# An antibody Fv against ribosome-binding factor A

The target was ribosome-binding factor A from Mycoplasmatota, a protein that assists maturation of the small ribosomal subunit. Its site comprised helical surfaces and an adjoining loop, rich in charged side chains.

Target sequence: MYNIVMNQISLRKKENQVQHLVASILMHDITNVNIQEPVVMDVKLSSDLSYLKVFVTLSGNEQKGIIALNNSALYVRKILAKSLDWRKVPEVKFYLDEVTENGSRIDQILREIQNQK

Starting Fv: VH: EVQLQESGPSLVKPSQTLSLTCSVTGDSIRSDAWSWIRKFPGNKLEYMGYINSSRYMEYHPSLKSRISITRDTSKNQYYLQLNSVTTEDTATYYCARHKLDYWGQGTSVTVSS VL: DIVLTQSPATLSVTPGDSVSLSCRASQSVDDYLHWYQQKSHESPRLLIKYVSESVSGIPSRFSGSGSGTDFTLSINSVETEDFGMYFCQQSDDSPYTFGGGTKLEIK

All structures and binding effects described here were computed, not measured. Numbering is sequential along each chain; antibody residues are marked VH or VL, and unmarked residues belong to the target.

In the starting model, VH lay against H20–D29 and A81–L84, while VL met K13 and the D85–R87 loop. Each mutant was built on the working design, the best found up to that point, and compared with it.

## The helical face and the D85 loop

With VH S53→I/Y56→F, predicted binding weakened. In CDR-H2, VH S53 had grazed D29 and I79, and VH Y56 had rested on H20 and L21. Both changes removed a hydroxyl, but the mutant gave no reliable model, leaving the cause unknown.

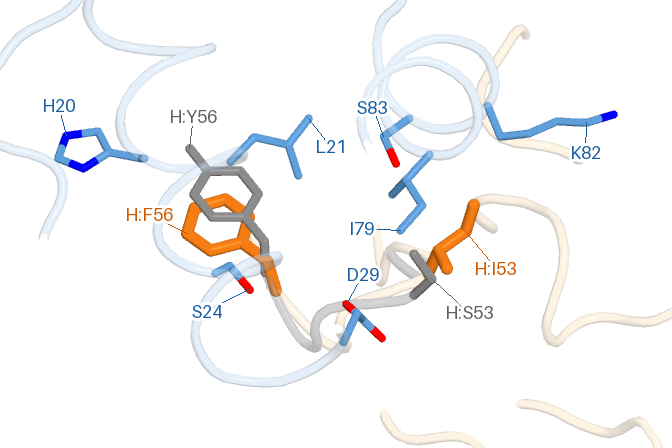
VH S53→I/Y56→F (old side chains gray, new orange) near target H20, L21, D29 and I79 (blue). Dashes in these pictures mark polar contacts in a single prediction; the discussion ignores those that don't recur across predictions.

The VL S91→V mutant's predicted grip was much tighter than before. This CDR-L3 serine had hydrogen-bonded to D85; valine kept only the packing. However, VL H34 gained a hydrogen bond to D85, VL Y50 gained one to its backbone, and VL Y32 reached K14, although CDR-H2 lost some packing. The branched side chain may have seated the loop better among other polar partners. This became the working design.

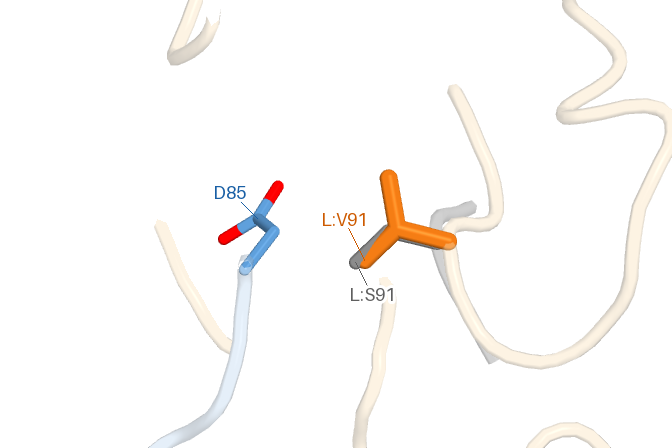
VL S91→V beside D85.

Predicted affinity for VH K99→P/VL D93→A was compromised. VH K99, in CDR-H3, had hydrogen-bonded to the backbone of A81 and L84, whereas proline, which has no donor, merely lay against D85. VL position 93 only brushed K13 with either residue, so the lost bonds were the likelier cause.

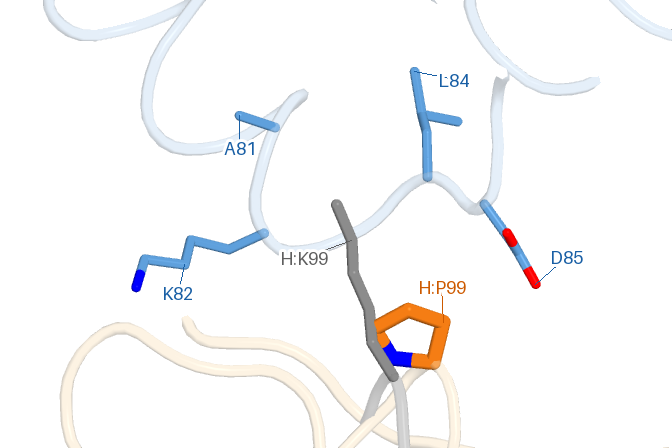
VH K99→P with A81, K82, L84 and D85.

Set against the working design, VL Y50→D was far inferior in modelled binding. The CDR-L2 tyrosine had packed along D85, W86 and R87, hydrogen-bonding to D85 and the loop backbone. Aspartate kept only contact with R87 and placed a negative charge near D85. Lost packing and repulsion probably outweighed a new salt bridge from VL D92 to K14.

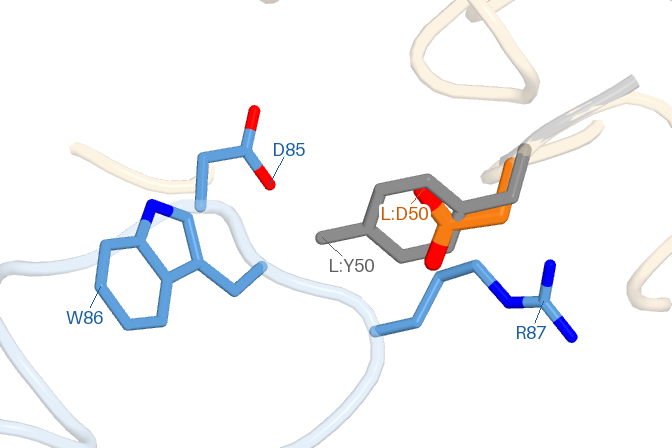
VL Y50→D against D85, W86 and R87.

## The rim and the residues facing K82 and R87

VH R30→T/R55→G could be called neutral for predicted binding. VH position 30 had no stable contact before or after, and glycine gave up only the slight touch of VH R55 on H28. Both arginines appeared dispensable, and the working design was retained.

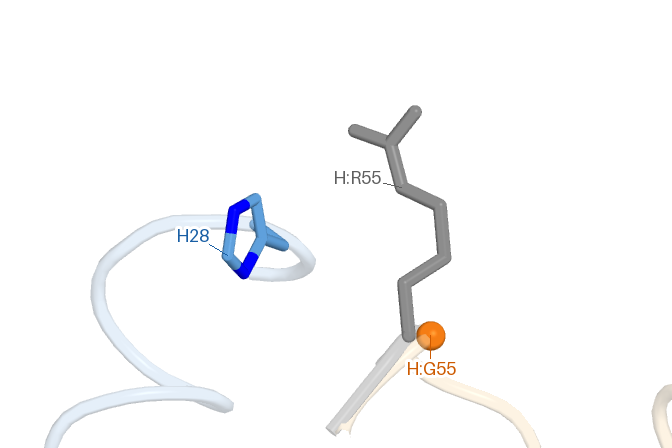
VH R55→G near H28.

With VH D32→F/R55→S, predicted binding weakened sharply, and no dependable complex emerged. VH D32, in CDR-H1, had packed on K82 and formed a salt bridge with it, which phenylalanine cannot do. Since VH position 55 had just tolerated glycine, losing the acid was the more plausible explanation.

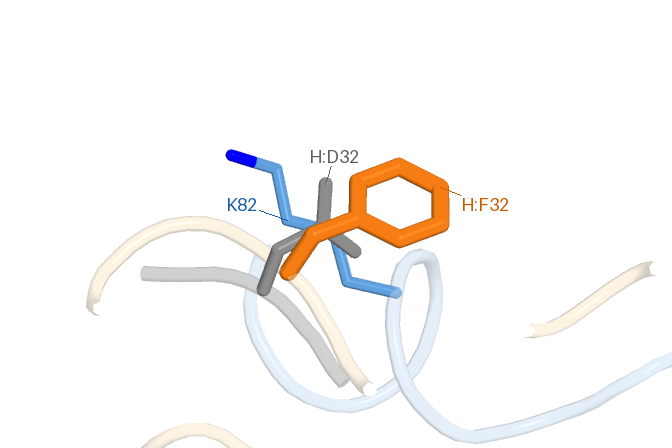
VH D32→F beside K82.

The VL S28→T mutant's modelled grip was no tighter or looser than before. Both residues only skimmed M6, so the extra methyl group in CDR-L1 apparently had little to engage. It was not kept.

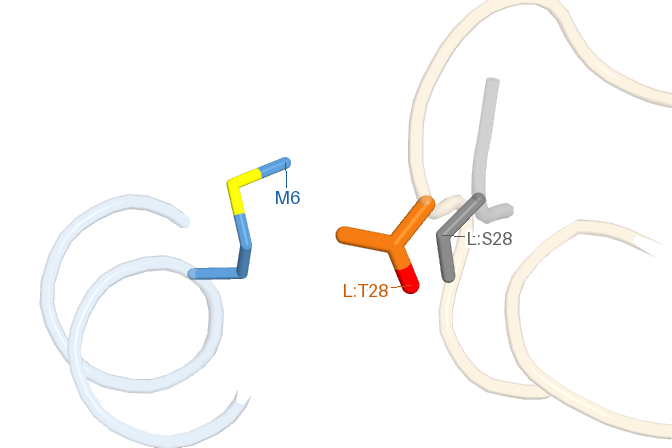
VL S28→T near M6.

Predicted affinity for VH N52→G/VL D31→I was severely compromised. Glycine lost the hydrogen bond from VH N52 to S83, while isoleucine still touched R87 but could not reproduce the salt bridge of VL D31. The VH K99 bond to L84 and VL Y32 packing on W86 also disappeared. Either change, or both, could have been responsible.

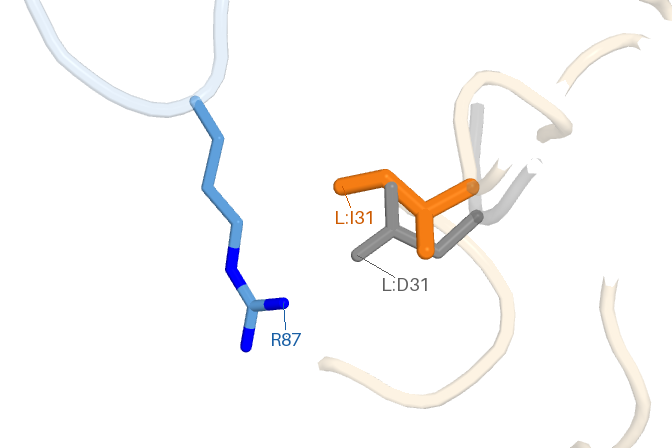
VL D31→I beside R87.

Compared with the working design, VH H98→N/K99→V was far inferior in computed binding. These CDR-H3 residues had hydrogen-bonded to the backbone of S83, A81 and L84. Valine's side chain offers no donor in place of lysine's amine, but without a trustworthy structure the effects could not be separated.

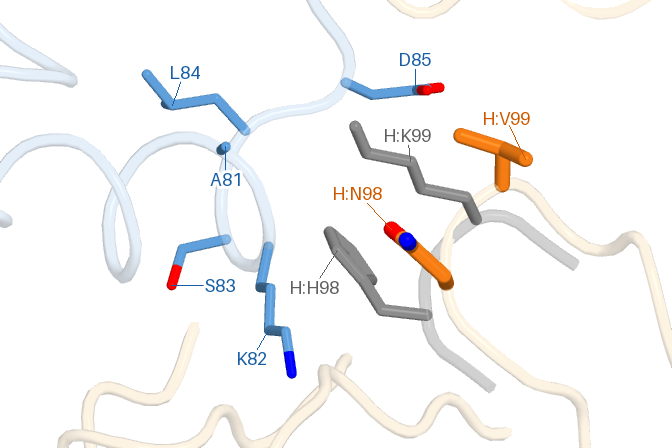
VH H98→N/K99→V along A81–D85.

## D85 and the helix from K78 to S83

VL Y96→K was a winner for predicted binding. The CDR-L3 tyrosine had scarcely reached Q17, whereas lysine packed against D85 and formed a salt bridge with it. VL H34 and VL Y50 gave up their bonds to the D85 side chain, suggesting that a charged partner served this carboxylate better than neutral donors. The change joined the working design.

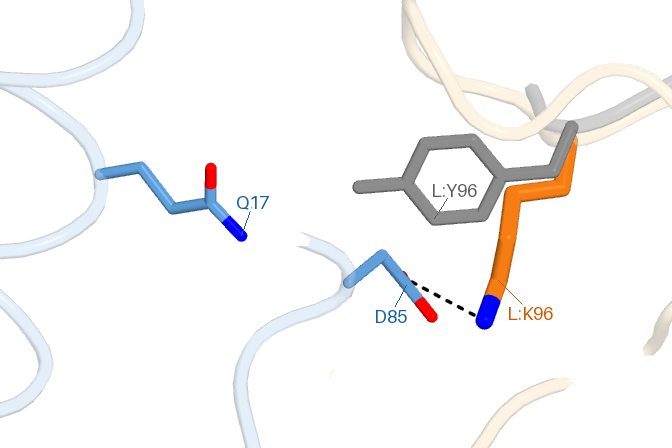
VL Y96→K with Q17 and D85.

With VH S53→Q/R55→N, predicted binding improved. Where serine had only grazed D29 and I79, the longer glutamine packed on I79 and K82 and hydrogen-bonded to the K78 backbone. VH N55 made no lasting contact, and neighbouring residues lost contacts with H20 and H28. Glutamine's reach seemed the likelier source of the gain, though it was not tested alone. Both changes were carried forward.

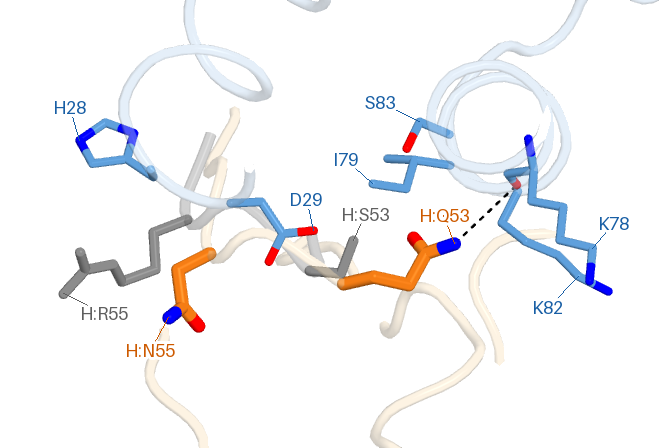
VH S53→Q/R55→N near H28, D29, K78, I79 and K82.

The VH Q53→T/VL E53→Q mutant's predicted grip was much looser than before. Threonine, short like the original serine, lost the K78 bond and the packing on I79 and K82. The VL change removed only a marginal contact with R87, which pointed toward the VH change.

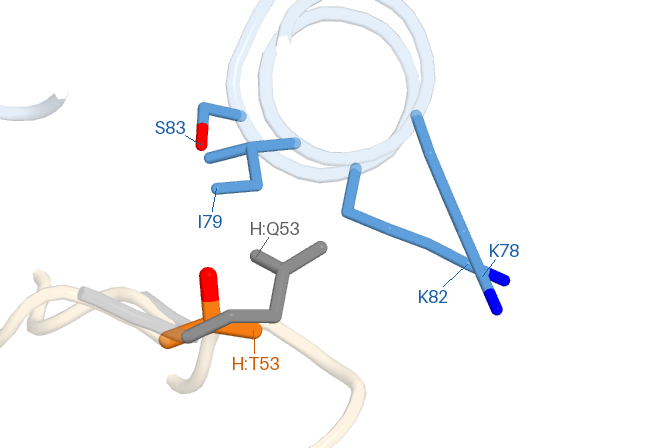
VH Q53→T beside K78, I79 and K82.

Predicted affinity for VH S31→D/H98→N was essentially unaltered. VH position 31 stayed at the fringe of K82, while asparagine exchanged histidine's contacts with S83 for a hydrogen bond to the K82 backbone. This tolerance suggested that VH K99→V had driven the earlier loss, although the backgrounds differed. Neither change was adopted.

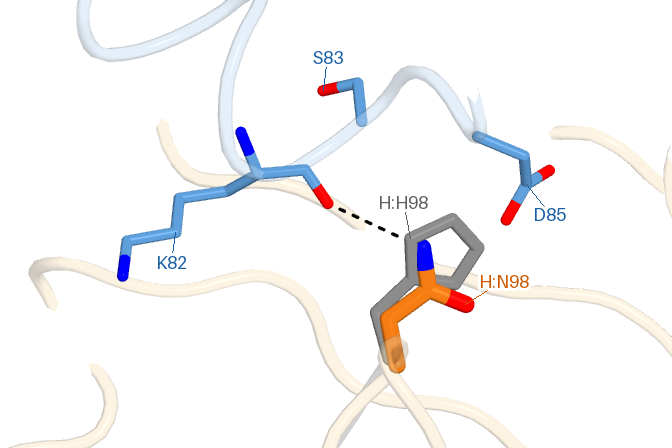
VH H98→N with K82, S83 and D85.

## Aromatic contacts and their neighbours

Against the working design, VH Y50→R/VL Y50→P was far inferior in modelled binding and gave no credible complex. VH Y50 had packed on S83, and VL Y50 had covered W86 and R87 while bonding to the loop backbone. Proline could supply neither the aromatic face nor the hydroxyl, and arginine added positive charge near a basic helix; either might have contributed.

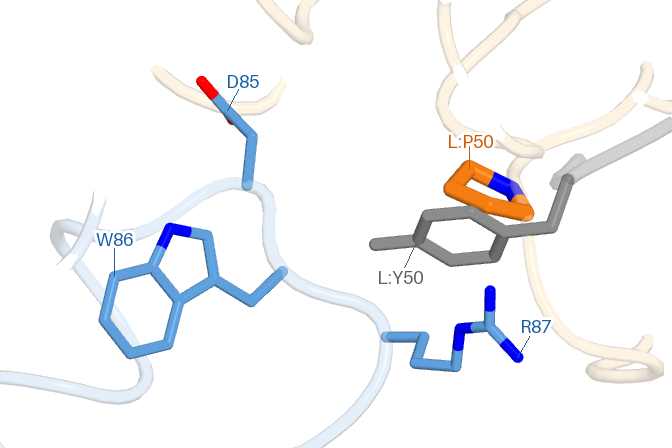
VL Y50→P against D85, W86 and R87.

VL E53→Q alone was neutral for predicted binding and was not kept. Its faint contact with R87 vanished without evident cost, supporting VH Q53→T as the cause of the loss when the two were combined.

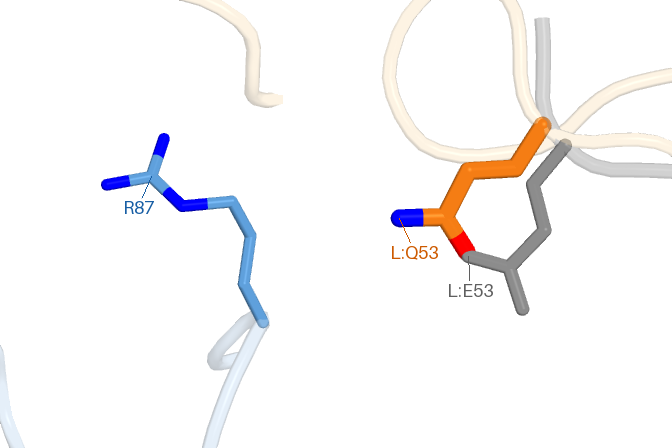
VL E53→Q near R87.

With VL Y32→F, predicted binding held steady. The CDR-L1 ring still packed on K14 and W86 but no longer on D85 or R87, while VL Y50 and VL D92 gained backbone hydrogen bonds to R87 and K14, respectively. The hydroxyl seemed expendable, but the working design kept tyrosine.

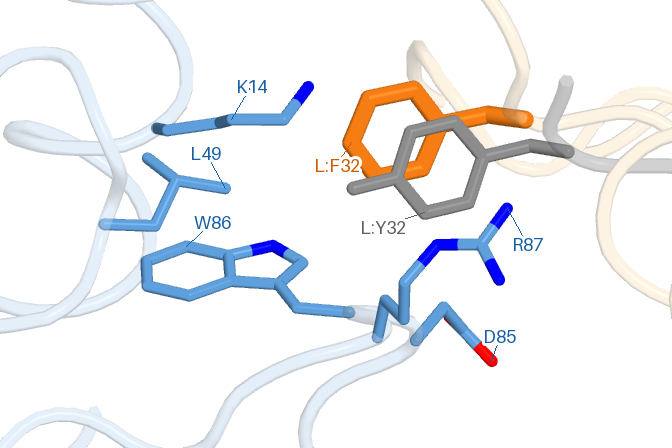
VL Y32→F among K14, D85, W86 and R87.

The VH S31→Y/H98→Q mutant's computed grip was much looser than before. Tyrosine, like serine, hardly touched K82, and glutamine kept the bond to the S83 backbone but lost the packing there. VH Q53 and VH K99 both lost their packing on K82, hinting at a shift along this helix that could not be assigned to either change.

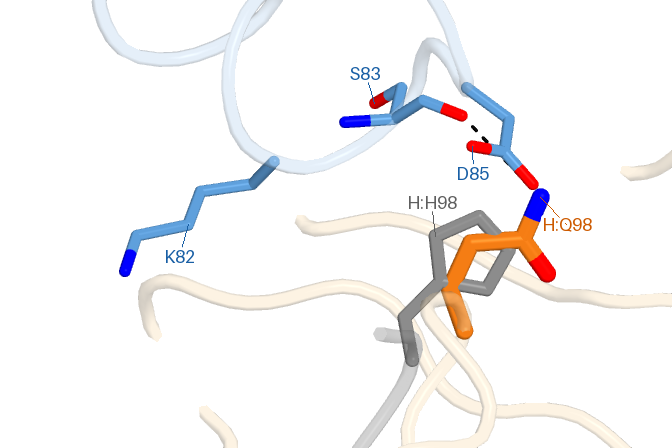
VH H98→Q with K82, S83 and D85.

## The assembled interface

The best design combined VH S53→Q/R55→N with VL S91→V/Y96→K. Its predicted binding was far better than that of the starting Fv, and its interface was modelled with confidence.

Final Fv: VH: EVQLQESGPSLVKPSQTLSLTCSVTGDSIRSDAWSWIRKFPGNKLEYMGYINQSNYMEYHPSLKSRISITRDTSKNQYYLQLNSVTTEDTATYYCARHKLDYWGQGTSVTVSS VL: DIVLTQSPATLSVTPGDSVSLSCRASQSVDDYLHWYQQKSHESPRLLIKYVSESVSGIPSRFSGSGSGTDFTLSINSVETEDFGMYFCQQVDDSPKTFGGGTKLEIK

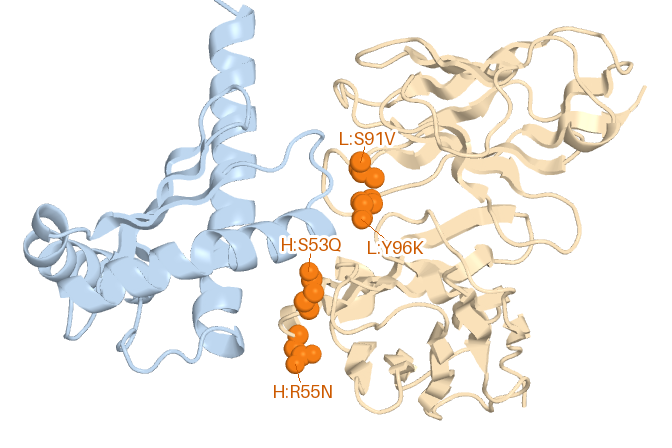
The final complex, with the target pale blue, the Fv pale orange and side chains differing from the start as orange spheres.

The predictions favored a binder centred on K78–R87. Around D85, they preferred valine at VL 91 for packing and lysine at VL 96 for charge pairing, with tyrosine at VL 50 spanning the loop and an aromatic ring at VL 32. Along the helix, they favored the reach of glutamine at VH 53, lysine at VH 99 to bond with the backbone, and histidine or asparagine at VH 98.

On evidence from paired changes only, they also favored keeping the acids VH D32 and VL D31 opposite K82 and R87, VH N52 and VH Y50 at S83, and VH Y56 against L21. Peripheral positions VH 30, VH 55, VL 28 and VL 53 appeared tolerant. The changes to avoid were an acid beside D85, a short side chain at VH 53, and nonpolar replacements for residues that supplied the central salt bridges or backbone hydrogen bonds.